Client: The target is an ArsR family transcriptional regulator from Microbacterium: MSERNGLAIADVQRALGLSSVRVGIIRAAARGPVTAQDLMTELKVSRATLAPHTEALIAAGILVQQKDPTRAGARAGFNRLVWSVNPSVLADHLTVLSQSFSDGE

The starting minibinder is: SLAEELLELLIDFLYDIIELFEKGSNMTKKEFKKEFVKIFSKHEDKFDKLMKKMKKAFGEDDEDEAARTYFKPFEKLYNFGKKVKKKLNQ

The two are predicted to dock like this:
């Protein structure tokens, strides 16, 4: 089932989701730390749409969640988390995904 | 920085690979490999240059194991791309 490098193709497909929202999250977070509001605005999605995608990417280790050290105001305290991308984990996922196409060889 | 260069390359590559995945249900495995190699070749100059920079940066520092661990997933992707390209051309 899942033996190669600790990542199975099913786990990679789940993490990457192959959806424009999930890829857009990775793209935005790669430019620098972003908040949930930044992503909602850029991708034009609700928080409810965003949440399962960010949860999947965090569970995969592609998205790294940190508390924003620039938090300000009481409203900022409710959800001032920032997300960025771990390039090593992303590279591992890309390798497994790319290899899945050549399995039949 | 090397980390920024790596991340920019990986995101550009991811974008192309995801587009390929979206079309893949209509392709044979051989057609898919041809398209993968086109994508890899599109980015290959950047892959080659970044590999060279990383080897130079870490090749003289034996105690920088964290940097080598950070680099290894990229090296695996690079070697796989080179392997598929060679195999397709045979």
């Amino acid at each position: 089932m899942s033996e190669r490098n600790g990542l199975a193709i099913a786990d990679v497909q789940r993490a990457l989701g192959l959806s424009s929202v999930r890829v857009g999250i990775i793209r935005a977070a790669a430019r620098g730390p972003v908040t949930a509001q930044d992503l909602m605005t850029e991708l034009k999605v609700s928080r409810a749409t965003l949440a399962p995608h960010t949860e999947a990417l965090i569970a995969a280790g592609i998205l790294v969640q940190q508390k924003d050290p620039t938090r300000a105001g009481a409203r900022a305290g409710f959800n001032r988390l920032v997300w960025s991308v771990n390039p090593s984990v992303l590279a591992d996922h890309l390798t497994v995904l790319s290899q899945s196409f050549s399995d039949g060889e | 920085s090397l980390a920024e260069e790596l991340l920019e390359l990986l995101i550009d590559f991811l974008y192309d690979i995801i587009e390929l995945f979206e079309k893949g249900s209509n392709m044979t495995k051989k057609e898919f490999k041809k398209e993968f190699v086109k994508i890899f070749s599109k980015h290959e100059d950047k892959f080659d240059k970044l590999m060279k920079k990383m080897k130079k940066a870490f090749g003289e520092d034996d105690e920088d194991e964290a940097a080598r661990t950070y680099f290894k997933p990229f090296e695996k992707l690079y070697n796989f791309g080179k392997k598929v390209k060679k195999k397709l051309n045979q």

Consultant: All the structures and outcomes we discuss are computed predictions, and none is an experimental measurement.

Client: The first trial makes two swaps in the binder's first helix, L7M and L14D. L7 rests against the target's A30, V85 and P87, and L14 against its L94.

Consultant: The pair ranks far worse, and no reliable binding pose emerges. Putting a charged aspartate against a hydrophobic leucine is probably costly, though the methionine may contribute.

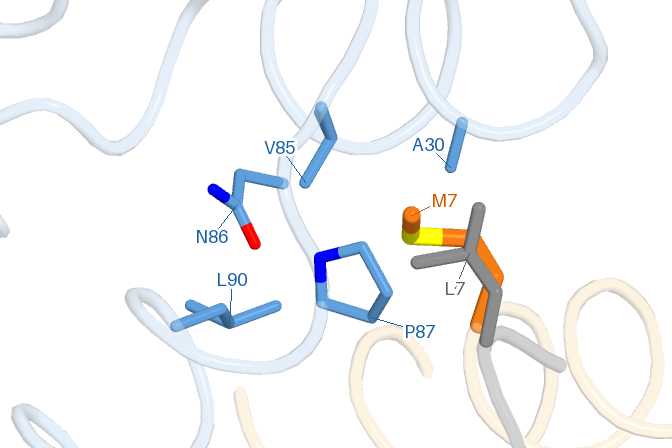
L7M near the target's A30, V85 and P87, with the old side chain gray, the new one orange and target residues blue. Only one of the repeated predictions is pictured each time, with dashes for its possible hydrogen bonds; the text goes by what most predictions agree on, which may be fewer bonds.

Client: Next come I11T and F21I, on the same helix. I11 touches the target's I26 and R27, while F21 meets its L18, L97 and F101.

Consultant: The ranking hardly moves, so the starting design remains the template, the best so far on which each trial builds. T11 only grazes the target, and I21 keeps L97 and F101 but leaves L18. Neither position seems to need its original bulk.

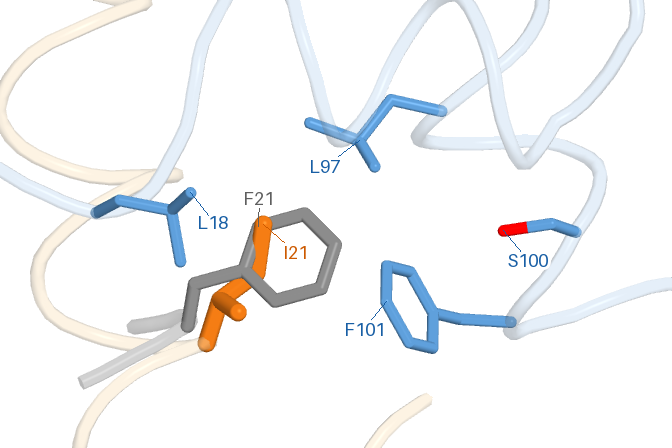
F21I beside the target's L18, L97 and F101.

Client: What about L7N with L77V? L7 sits by the target's A30, V85 and P87, and L77, in the third helix, lies on its L94 and T95.

Consultant: That scores far below the template, with no dependable pose. Asparagine brings a polar amide to a nonpolar patch, and valine shortens the reach toward L94. Either could be responsible.

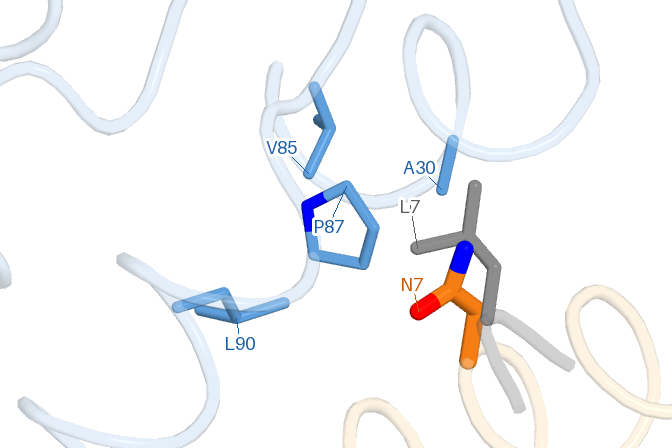
L7N with the target's A30, V85, P87 and L90.

Client: And P73H with L77W, both in the third helix? P73 contacts the target's S88 and D92, and L77 its L94 and T95.

Consultant: The calculation disfavors them, and the binder's placement becomes uncertain. Both side chains grow, so they may crowd the target helix opposite.

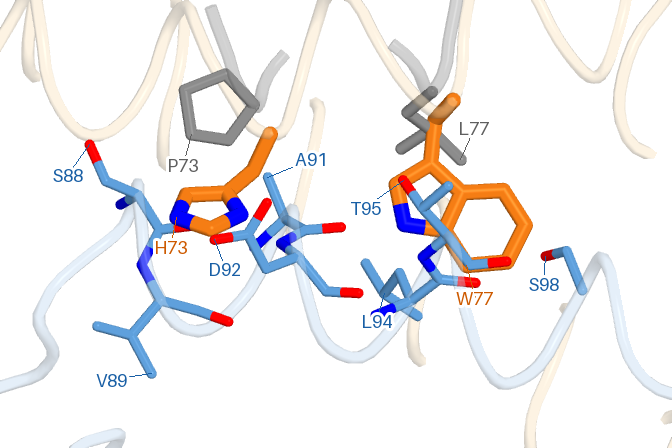
P73H and L77W, laid onto the earlier design's pose, near the target's S88, D92, L94 and T95.

Client: Now take L7A and F32L. L7 meets the target's A30, V85 and P87, and F32, in the second helix, leans on its F101.

Consultant: This ranks better, and both swaps enter the template. A7 just brushes A30 and P87, while L32 still touches F101. The binder's I17 gains the target's L94 and F101, and F21 gains its Q13. Smaller side chains may let the first helix settle differently, but I cannot separate the two effects.

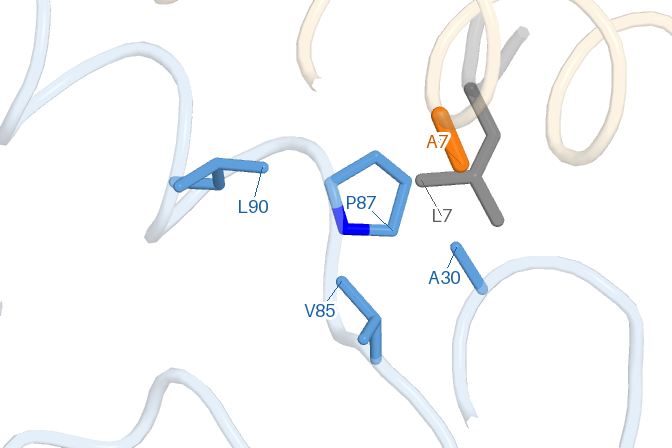
L7A facing the target's A30, V85 and P87.

Client: Then I11A and E22N. In this template, I11 touches the target's I26, R27, A30 and L90, and E22 its L18.

Consultant: The result scores far above the template, so both are carried forward. A11 retains I26 and R27, and N22 stays on L18. The binder's A7 now packs against the target's A30 and V85, and E8 reaches its R31. Alanine plausibly lets the helices approach more closely, although removing a charge beside L18 could also help.

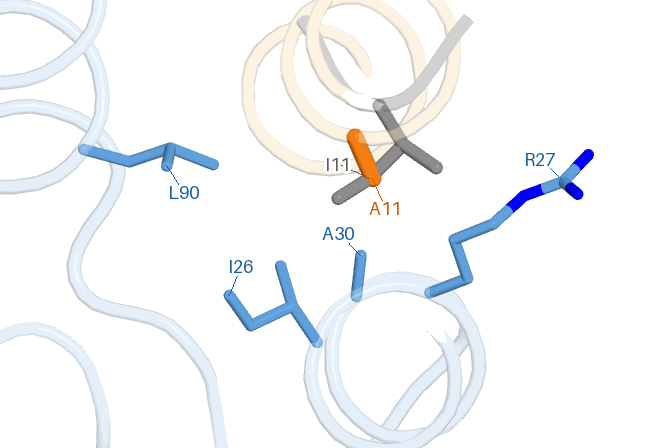
I11A opposite the target's I26, R27, A30 and L90.

Client: How do K33R and K76R fare? K33, in the second helix, touches the target's S102, and K76, in the third, its T95.

Consultant: They rank about level, and the template stands. R33 keeps S102 and forms a salt bridge with the target's E105, while R76 forms one with its D92. The binder's F21 loses the target's L18. Exposed charge pairs compete with water, which may explain the lack of gain.

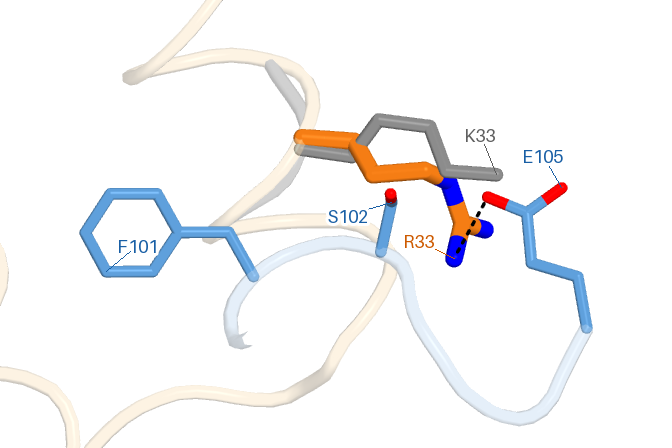
K33R near the target's F101, S102 and E105.

Client: Consider Y15K and T69E. Y15, in the first helix, lies across the target's V23 and R27, while T69, in the third, has no lasting target contact.

Consultant: The calculation has no real preference, so neither is kept. K15 touches the same residues, E69 skims the target's S88, and N22 leaves its L18. Lysine's hydrocarbon stem can apparently stand in for the ring.

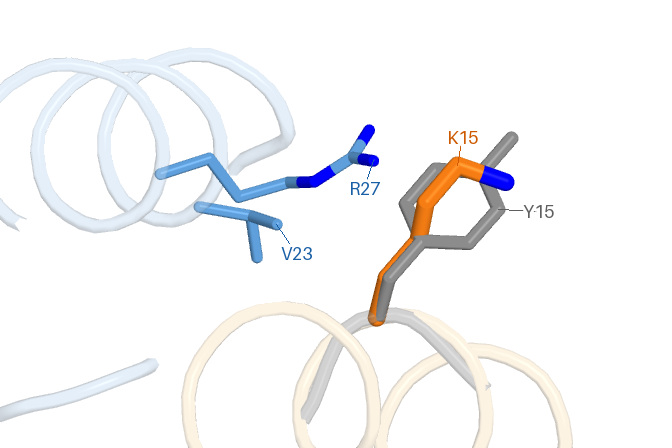
Y15K alongside the target's V23 and R27.

Client: What happens with A11L and F36W? A11 faces the target's I26 and R27, and F36, in the second helix, its S98 and F101.

Consultant: The design ranks far worse. Both keep their partners, and W36 even adds a hydrogen bond to S98. However, the binder's A7, E8 and I17 lose the target's V85, R31 and L94, respectively. This undoes some of the packing that arrived with A11, suggesting that leucine props the helices apart, though tryptophan may share the blame.

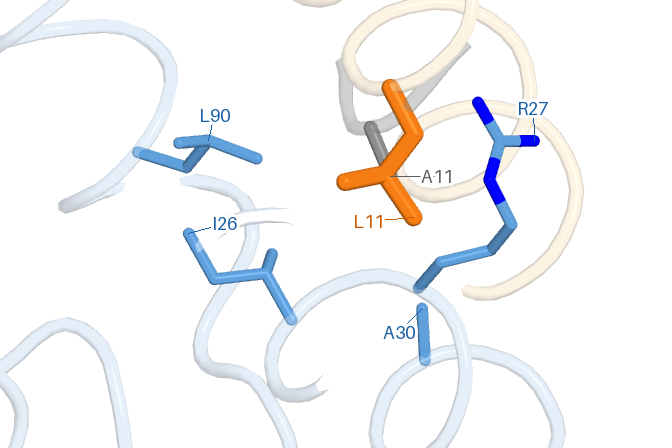
A11L against the target's I26, R27, A30 and L90.

Client: Next are Y15H and F21Q. Y15 covers the target's V23 and R27, and F21 its Q13, L18, L97 and F101.

Consultant: It is roughly a tie, leaving the template unchanged. H15 holds the same partners, Q21 keeps all but Q13, and the binder's V84 picks up the target's S102. Both positions accept polar residues, perhaps because they remain partly exposed to water.

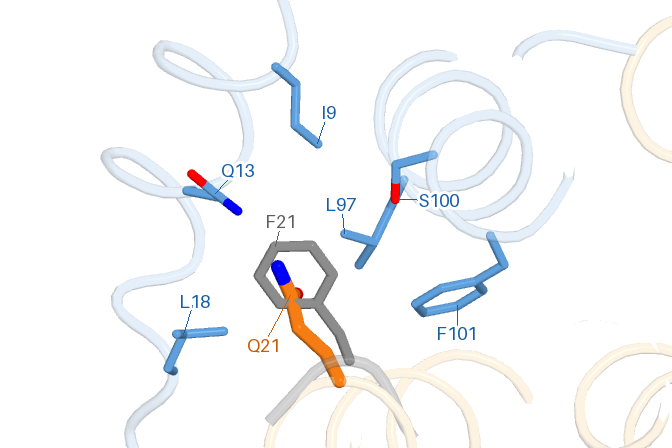
F21Q among the target's Q13, L18, L97 and F101.

Client: How about L10W with K29H? L10 nestles among the target's P87, L90, A91 and L94, while K29, in the second helix, grazes its S100, F101 and D103.

Consultant: These are strongly disfavored, and no trustworthy pose remains. Tryptophan is probably too big for the hollow that leucine fills, although the histidine's effect is not isolated.

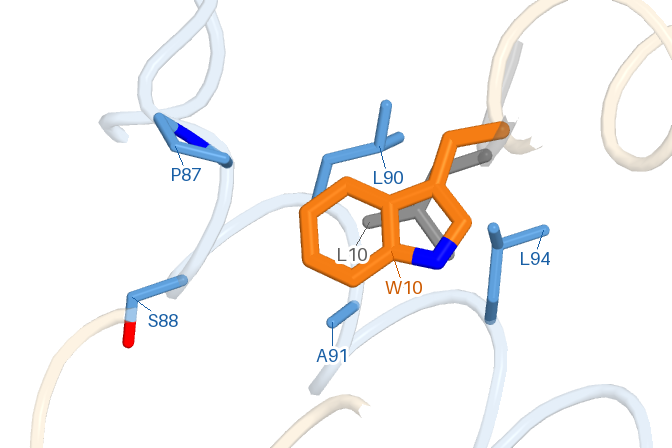
L10W by the target's P87, L90, A91 and L94.

Client: Now L20Q and L77V. L20, in the first helix, touches the target's F101, and L77 its L94 and T95.

Consultant: Together they score far below the template. Q20 has no stable target contact, and V77 keeps T95 but trades L94 for A91. The binder's Y15 gains the target's G24, yet L10, L14 and I17 lose its P87, I26 and L94, respectively. Thinner hydrophobic packing is the likely cause, though neither swap appears alone.

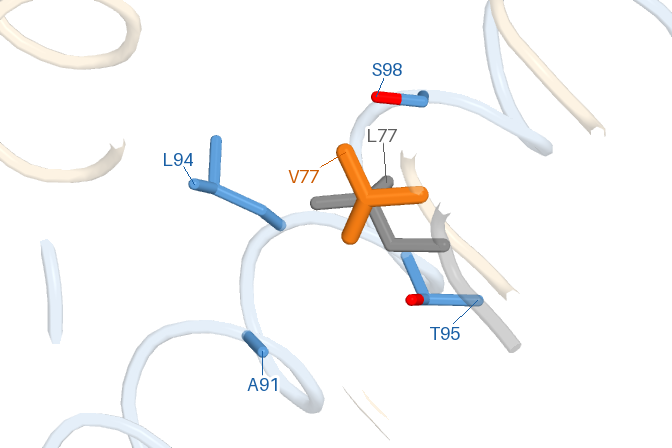
L77V near the target's A91, L94 and T95.

Client: What of I17V and K29Q? I17, in the first helix, meets the target's L94, L97 and F101, and K29 lightly touches its S100, F101 and D103.

Consultant: The score is much the same, and the template stays. V17 preserves those contacts, so a slightly smaller hydrophobic residue seems sufficient. Q29 rests on D103 and hydrogen bonds to the backbone of S100 and F101, without evident benefit.

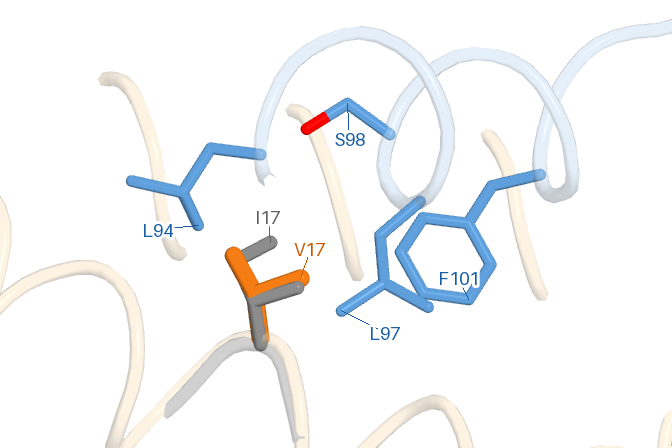
I17V beside the target's L94, L97 and F101.

Client: Suppose F21I is paired with K76R. F21 contacts the target's Q13, L18, L97 and F101, and K76 its T95.

Consultant: The pair is neither favored nor disfavored, and is not adopted. I21 gives up Q13, and R76 again forms a salt bridge with the target's D92. The binder's I17, I18 and N22 lose the target's L94, L16 and L18, respectively. The contacts alone do not explain why those losses cost so little.

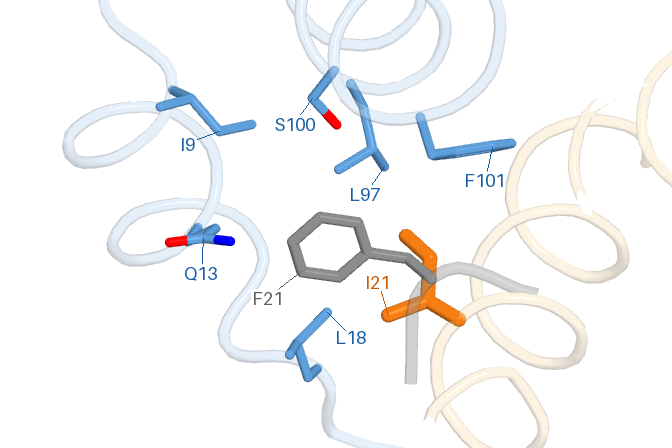
F21I with the target's Q13, L18, L97 and F101.

Client: And L10M with F13D, both in the first helix? L10 touches the target's P87, L90, A91 and L94, and F13 also lies on L94.

Consultant: That ranks far worse. M10 lets go of P87, D13 scarcely reaches L94, and the binder's F21 and N22 both lose the target's L18. Replacing an aromatic ring with a charge beside L94 is a likely penalty, and methionine may also fit less snugly.

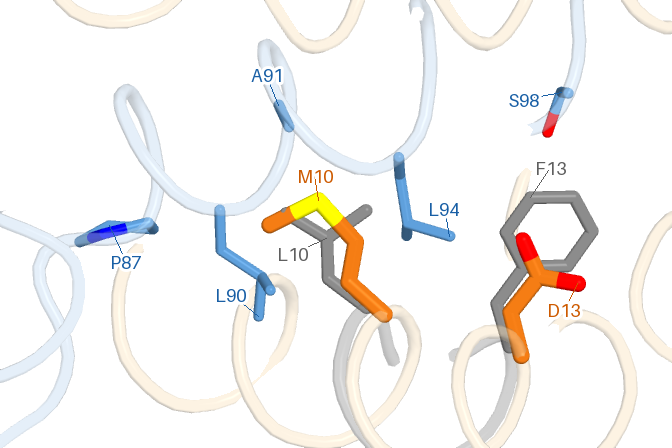
L10M and F13D around the target's P87, L90, A91 and L94.

Client: Then there are F13L and K33R. F13 rests on the target's L94, and K33 on its S102.

Consultant: This scores below the template. L13 makes only glancing contact with L94, while R33 keeps S102 and forms a salt bridge with the target's D103. The binder's L6 and I17 lose the target's P87 and L94, respectively. Since K33R appeared earlier in a neutral pair, I suspect the missing ring.

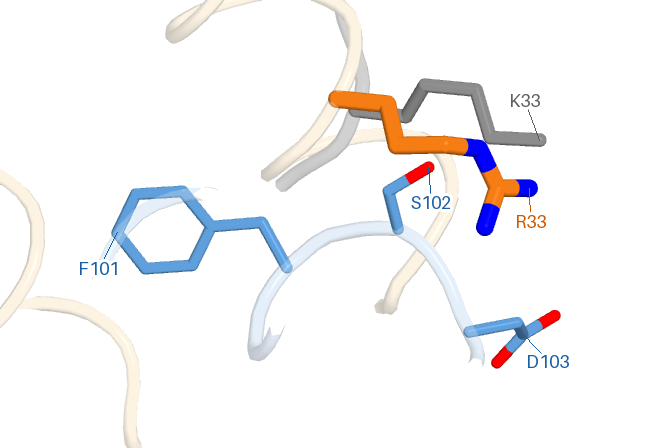
K33R near the target's F101, S102 and D103.

Client: Which design is best overall, and what does this target want?

Consultant: The best carries L7A, I11A, E22N and F32L, and ranks far better than the start, with a confidently predicted interface. Its sequence is: SLAEELAELLADFLYDIIELFNKGSNMTKKELKKEFVKIFSKHEDKFDKLMKKMKKAFGEDDEDEAARTYFKPFEKLYNFGKKVKKKLNQ

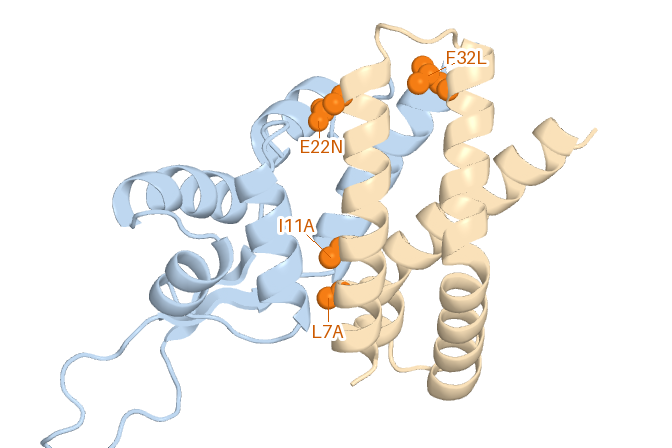
The whole final complex, with the target pale blue, the binder pale orange and the side chains that differ from the start as orange spheres.

The predictions favor hydrophobic cover for the target helix bearing L90, L94, L97 and F101. On the binder, that means leucine at 10, 14, 20 and 77, phenylalanine at 13, and isoleucine or valine at 17, with L32 and F36 beside the target's F101. Across from the target's I26, R27 and A30, they favor small alanines at binder positions 7 and 11.

Binder positions 15 and 21 tolerate varied side chains, while extra salt bridges or hydrogen bonds from 29, 33 and 76 bring no evident gain. Because the swaps come in pairs, each individual preference is an inference. With that caution, the predictions favor avoiding negative charge at binder positions 13 and 14, tryptophan at 10, 36 and 77, leucine at 11, and shorter or polar replacements for the leucines at 20 and 77.